User: What is the target, and what is its site like?

Model: It is TssJ, a type VI secretion system lipoprotein from Myxococcota. The site spans strands and loops, mixing hydrophobic side chains with polar and charged ones.

User: Here is the target sequence: MARLTRWLPFALLLGAAACKPHYDGLELRYIVGQGDLSADGLAITEGDVVIVQVQPLSDNPYEDYESFDLVTLEAFDESIMQAAPSTDVDKFALLGGKVGKTSVRVKINGDEVDIIDAEVLAQPEVGP

Here is the starting minibinder, 64 residues long: SSNILKILKILRDYDEDYGEDMVYIVVEDSDGKLYVIESPESLLDEVLEMIKILNEAVEALQNR

In silico complex, binder last:
């Protein structure tokens, strides 16, 4: 009587991680405006607006992120910096509010993958 | 929740692929959420008119 009808296809479990990208950072490139966009953080000037293009990176040699992978940026303190999505899925506006430090959460397809340091810098002082 | 869109800022950057400026329209909806509408410069008037028409339609539904 061969009725072992409950088995776990162990090969499918081992292959699941290789079937999806593995987050290895977010490449950012500014398109409009001035800011300091580095691998370690975001810095823009108080009152400025920067348009950035983002590309999530994968260190999985078989799976890259594609255009259908939804990147979401969520600012922790919107009084300091806001992140606005674009009709183009790989672009965001970053808006500098009050001077300070905060963070931006990176989500891909609803899953948090990173937290990027963010800072809004004072405008250079203009004397009397 | 998409309602009335208020235009906050318009930014431009030349796009070599389009051969013209790409326009980034930063808008705020009634809930205070911010979005960017991207348009080539050659379609900007049409995009702005579409935003106006949508806002007028929302206002009409809210008023009568």
């Amino acid at each position: 009587m061969a009725r072992l009808t409950r088995w776990l296809p162990f090969a499918l479990l081992l292959g699941a991680a290789a079937c999806k990208p593995h987050y290895d950072g977010l490449e950012l490139r500014y398109i409009v405006g001035q800011g300091d966009l580095s691998a370690d953080g975001l810095a823009i000037t108080e009152g400025d607006v920067v348009i950035v293009q983002v590309q999530p990176l994968s260190d999985n040699p078989y799976e890259d992120y594609e255009s259908f992978d939804l990147v979401t940026l969520e600012a922790f303190d919107e009084s300091i910096m806001q992140a606005a999505p674009s009709t183009d899925v790989d672009k965001f506006a970053l808006l500098g509010g009050k001077v300070g430090k905060t963070s931006v959460r990176v989500k891909i397809n609803g899953d948090e993958v990173d937290i990027i340091d963010a800072e809004v810098l004072a405008q250079p002082e203009v004397g009397p | 929740s998409s309602n009335i869109l208020k235009i906050l800022k318009i930014l431009r950057d030349y796009d070599e692929d389009y051969g013209e400026d790409m326009v980034y329209i930063v808008v705020e909806d009634s809930d205070g959420k911010l979005y960017v509408i991207e348009s080539p410069e050659s379609l900007l008037d049409e995009v702005l008119e579409m935003i106006k028409i949508l806002n007028e339609a929302v206002e009409a539904l809210q008023n009568r």

How is each step judged?

Model: Each binder mutation is compared with the baseline, the best design so far. All structures and outcomes here are computed predictions, not measurements.

User: Would the binder bind better or worse after V36Y, in its third strand?

Model: The starting design has no reliable placement on TssJ, so Val36's contacts are unknown. Predicted binding is worse. The variant cannot be placed either, though tyrosine may be too bulky here.

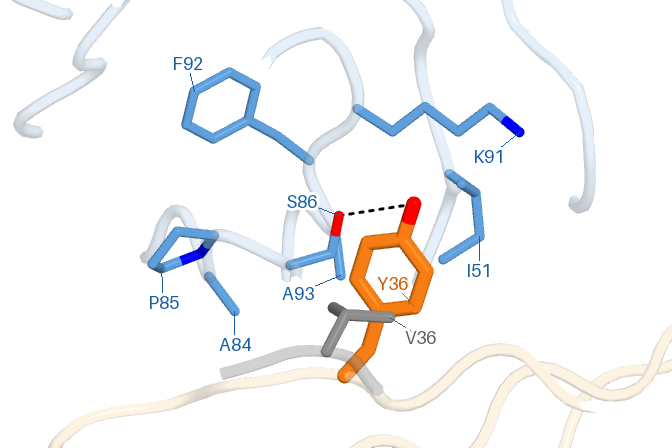
V36Y, with the old side chain gray, the new one orange, and target residues including Pro85, Ser86 and Ala93 blue. These views use one predicted model apiece and draw its polar contacts as dashes; some don't hold up in repeat predictions, and the text doesn't count them.

User: Is E38Q, on the same strand, a poorer binder than the baseline?

Model: Glu38's partners are also unknown. The prediction is an equivalent binder. Removing the charge leaves the pose uncertain.

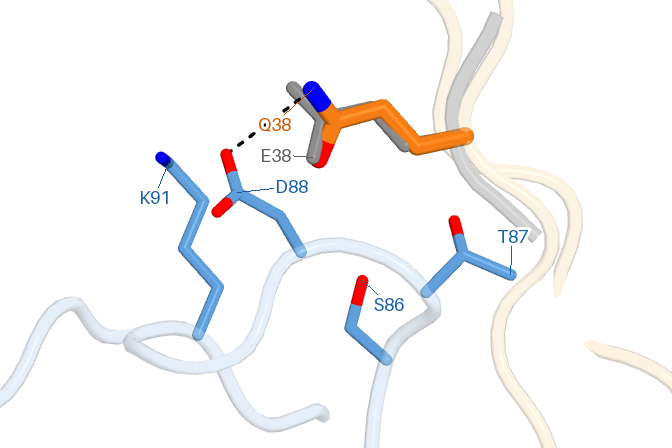
E38Q beside target Ser86, Thr87, Asp88 and Lys91.

User: Would L11W, in the first strand, likely compromise the hold on the target?

Model: Leu11 has no contacts that can be trusted. Yes, the hold is expected to weaken. The large indole may fit poorly, but no dependable pose confirms that.

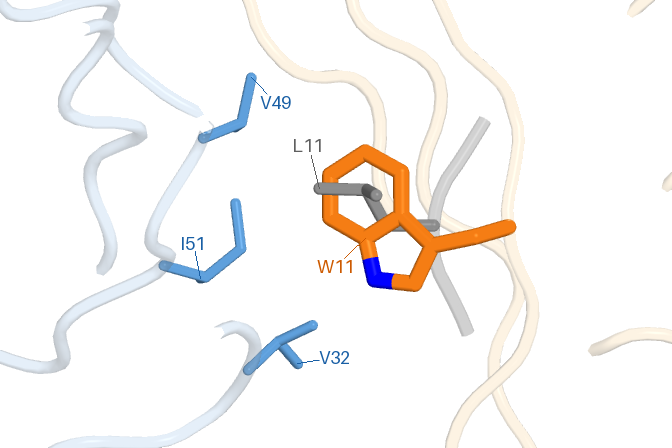
L11W beside target Val32, Val49 and Ile51.

User: Does R12Q, next along, bind more tightly than the baseline?

Model: Arg12 cannot be placed against the target. No, predicted binding is essentially unchanged. Gln12 only grazes target Val32, probably too lightly to matter.

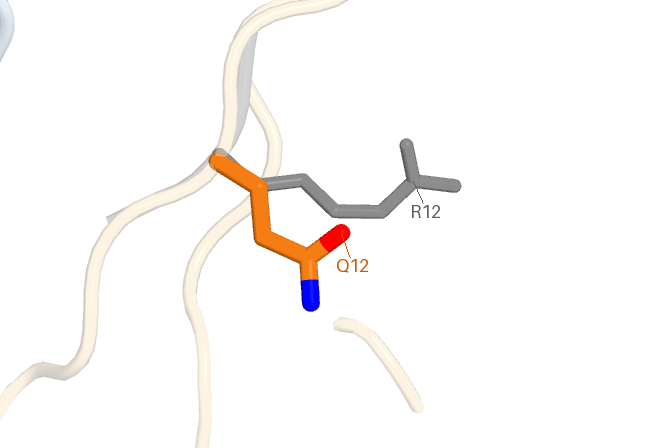
R12Q, with no target residue close enough to draw.

User: Back at position 36, is binding better or worse after V36N?

Model: Val36's partners remain undefined. Predicted binding is similar, and the pose still uncertain. Since asparagine is tolerated and tyrosine is not, size may matter more than polarity here.

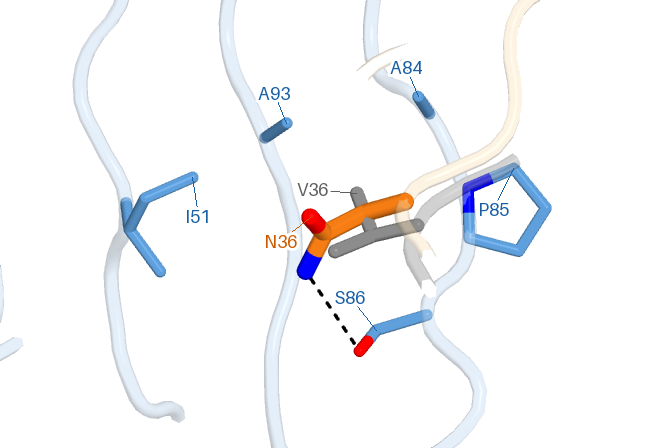
V36N near target Ile51, Pro85, Ser86 and Ala93.

User: Is the L11A variant a poorer binder?

Model: Leu11 again has no assignable contacts. Yes, it is predicted to be poorer. There is no reliable pose, but losses with both alanine and tryptophan suggest a preference for a medium-sized side chain.

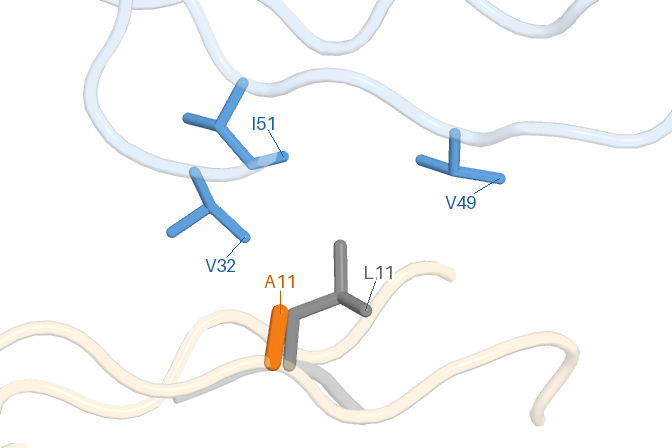
L11A beside target Val32, Val49 and Ile51.

User: Would E38D likely compromise the hold?

Model: Glu38's surroundings are still unresolved. The modelled hold stays about the same. Shortening the acidic side chain does not settle the pose.

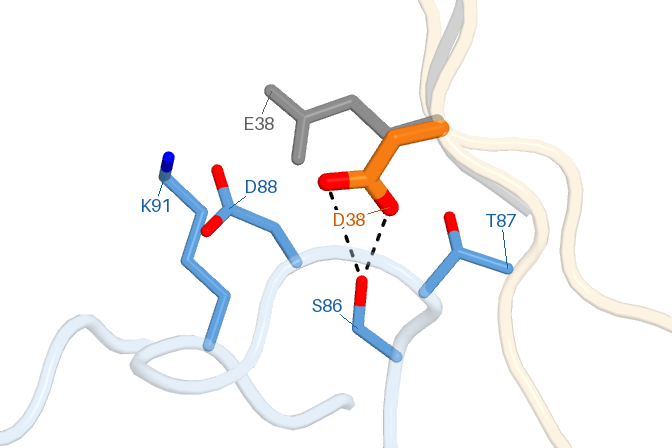
E38D beside target Ser86, Thr87, Asp88 and Lys91.

User: Does Y35L, in the third strand, bind more tightly?

Model: What Tyr35 touches is unclear. No, computed binding is essentially unchanged. The binder lacks a dependable placement with or without the ring, and the starting design remains the baseline.

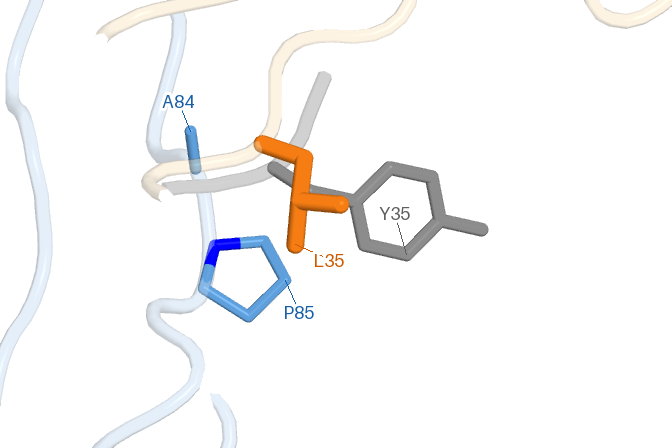
Y35L near target Ala84 and Pro85.

User: Would binding be better or worse after D13N, in the first strand?

Model: Asp13 has no established partners. Predicted binding is better, and D13N joins the baseline. The binder now takes a credible pose, with Asn13 against target Ile31 and Val32. A neutral amide is probably easier than a carboxylate to accommodate beside these hydrophobic residues.

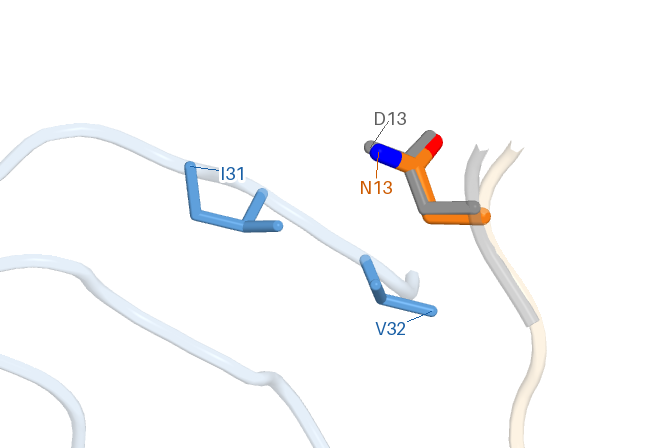
D13N beside target Ile31 and Val32.

User: Is E38I a poorer binder than this new baseline?

Model: Glu38 lies against target Lys91 and Asp88, forming a salt bridge with the first but sharing the second's negative charge. It also has a backbone hydrogen bond to target Thr87. No, the variant is predicted to bind better, and E38I is kept.

Ile38 retains that hydrogen bond and nestles against target Ser86, Asp88 and Lys91. Better packing and relief of repulsion plausibly outweigh losing both the salt bridge and binder Val36's packing against target Pro85. Charge removal alone may not suffice, given E38Q, although that comparison lacks D13N.

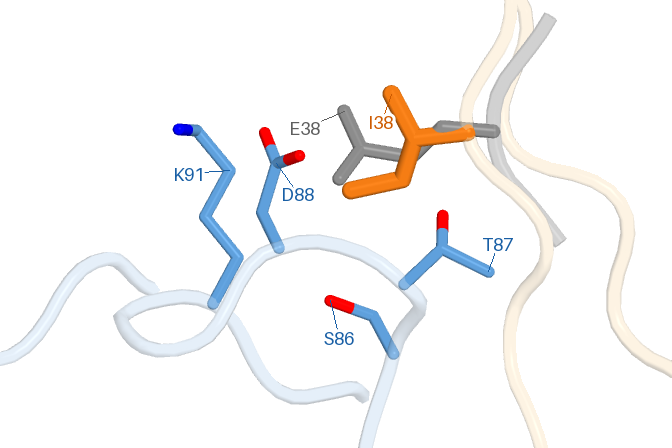
E38I among target Ser86, Thr87, Asp88 and Lys91.

User: Would E28R, in the second strand, likely compromise the hold?

Model: Glu28 makes no lasting contact with TssJ. The expected hold stays about the same. Arg28 finds no partner either, which may be why the charge reversal matters little.

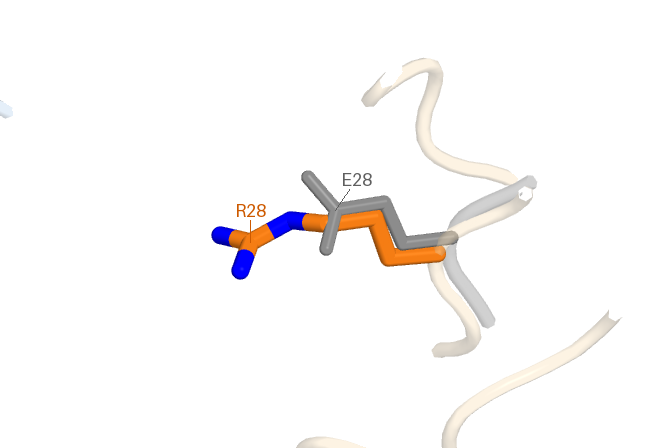
E28R, with no target residue within drawing range.

User: Does E49K, in the helix, bind more tightly?

Model: Glu49 has no regular target partner. No, predicted binding is essentially unchanged. Lys49 likewise appears to lie outside the interface.

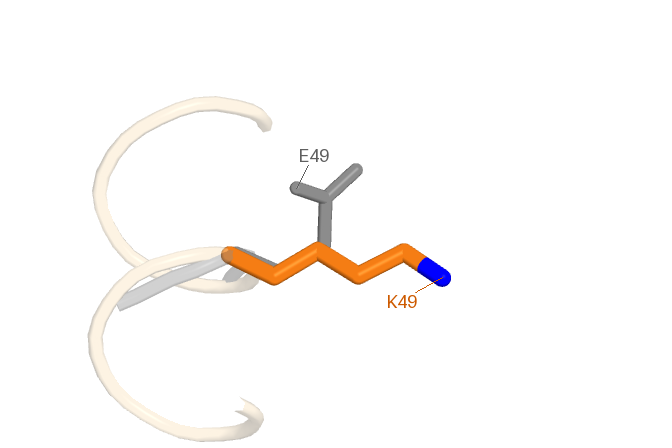
E49K, with no target residue near enough to show.

User: Would binding be better or worse after I38Y?

Model: Ile38 rests against target Ser86, Asp88 and Lys91, with its backbone bond to Thr87. Predicted binding is far worse, so isoleucine stays. With tyrosine the binder can no longer be placed reliably, perhaps because the ring crowds this target loop and disrupts the backbone pairing.

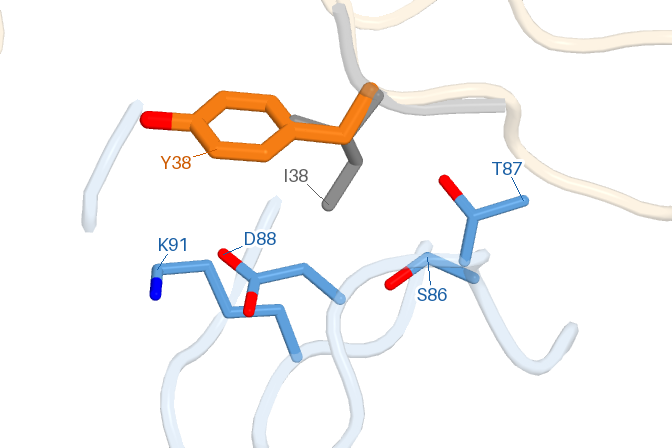
I38Y beside target Ser86, Thr87, Asp88 and Lys91.

User: Is L34P, in the third strand, a poorer binder?

Model: Leu34 touches target Gln82 and Leu95. No, the prediction is a better binder, and L34P is carried forward. Pro34 keeps both contacts and adds target Ala84. Proline often disrupts strands, but here its compact ring may fit the surface better while stiffening the backbone.

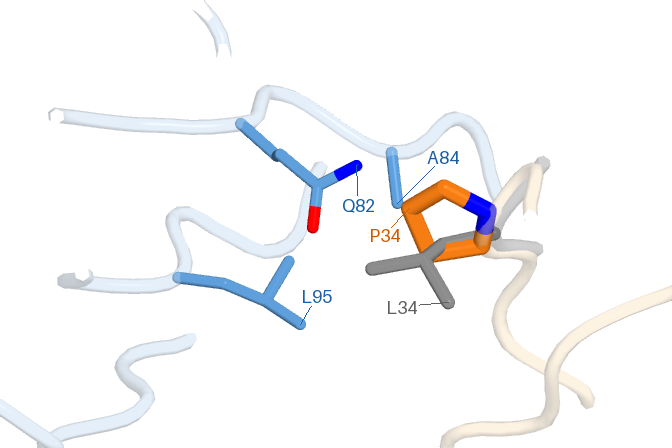
L34P beside target Gln82, Ala84 and Leu95.

User: Would V23A, in the second strand, likely compromise the hold?

Model: Val23 does not consistently touch the target. The hold is predicted to tighten, so V23A enters the baseline. Ala23 makes no consistent contact either, so the contacts do not explain the gain.

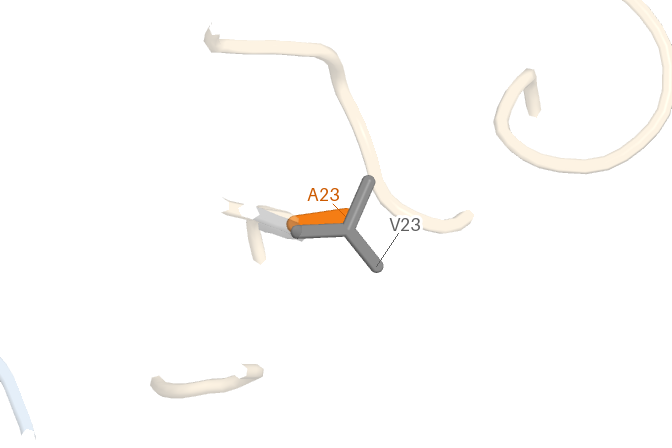
V23A, with no target residue close enough to draw.

User: Does S42K, in a loop, bind more tightly?

Model: Ser42 has no stable target contact. No, modelled binding is essentially unchanged, and serine stays. Lys42 gains no partner, while binder Tyr35 loses its packing against target Ser86 and Thr87, at no evident cost.

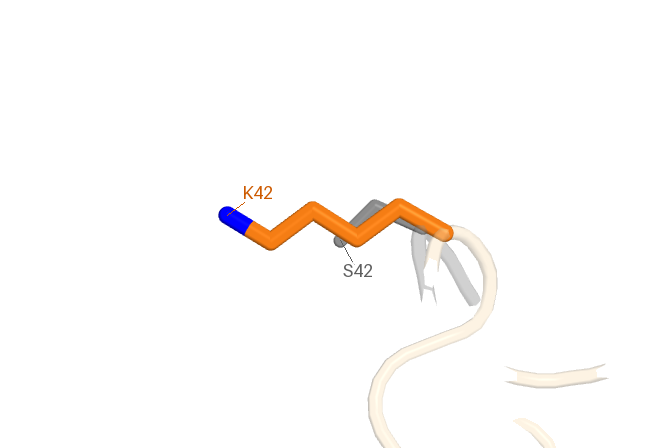
S42K, with no target residue near enough to show.

User: On the present baseline, is binding better or worse after Y35L?

Model: Tyr35 now lies along target Pro85, Ser86 and Thr87. Predicted binding is far worse, so tyrosine stays. The variant has no trustworthy pose, suggesting that leucine cannot replace the ring's broad surface against this loop. The same mutation may be neutral in the starting design because that design has no settled interface to lose.

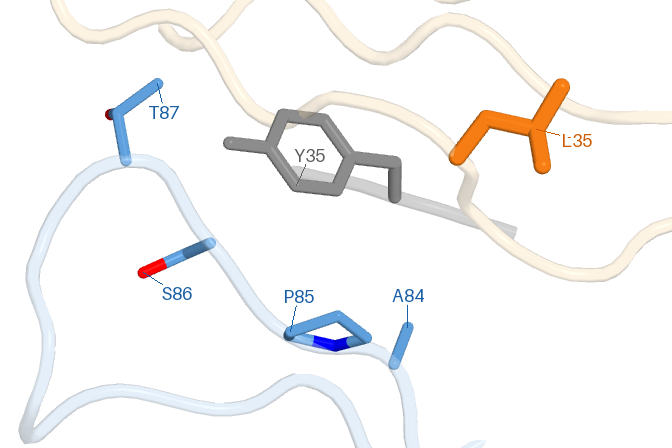
Y35L laid onto the earlier design's pose, beside target Ala84, Pro85, Ser86 and Thr87.

User: Which design is best overall?

Model: The D13N/V23A/L34P/E38I variant, which has a confidently modelled interface and is predicted to bind far better than the start.

Its sequence is: SSNILKILKILRNYDEDYGEDMAYIVVEDSDGKPYVIISPESLLDEVLEMIKILNEAVEALQNR

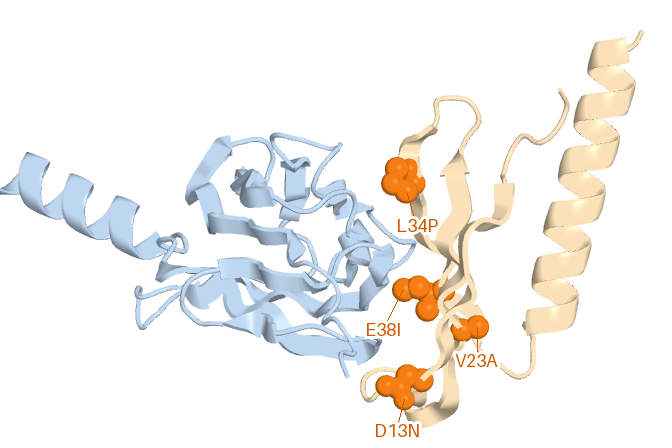
The final complex, with the target pale blue, the binder pale orange, and side chains that differ from the start as orange spheres.

User: What does this target want from a binder?

Model: The predictions favor a strand running along target Pro85 to Thr87. Binder Val36 forms backbone hydrogen bonds with both and touches target Ser86 and Ala93. Around it, they favor a compact proline at 34, an aromatic tyrosine at 35 and a branched, hydrophobic isoleucine at 38.

They also favor covering the hydrophobic patch of target Ile31, Val32, Val49 and Ile51. Binder Lys9, Leu11 and Tyr24 share that job, with a medium-sized side chain preferred at 11. Neutral Asn13 hydrogen-bonds to the backbone of target Ile31 in the final model.

Polar contacts complete the interface, although no step tests them. Binder Asp15 and Asp17 form salt bridges with target Lys91, and binder Tyr18 hydrogen-bonds to target Asp88. Asp17 also hydrogen-bonds to target Gln53, while sitting near the like charge of target Asp90.

The predictions disfavor bulky aromatics at binder positions 11, 36 and 38, alanine at 11, aspartate at 13 and, once the pose is established, leucine at 35. Away from the interface, they prefer alanine to valine at 23 for unclear reasons, while positive charges at 28, 42 or 49 make little difference.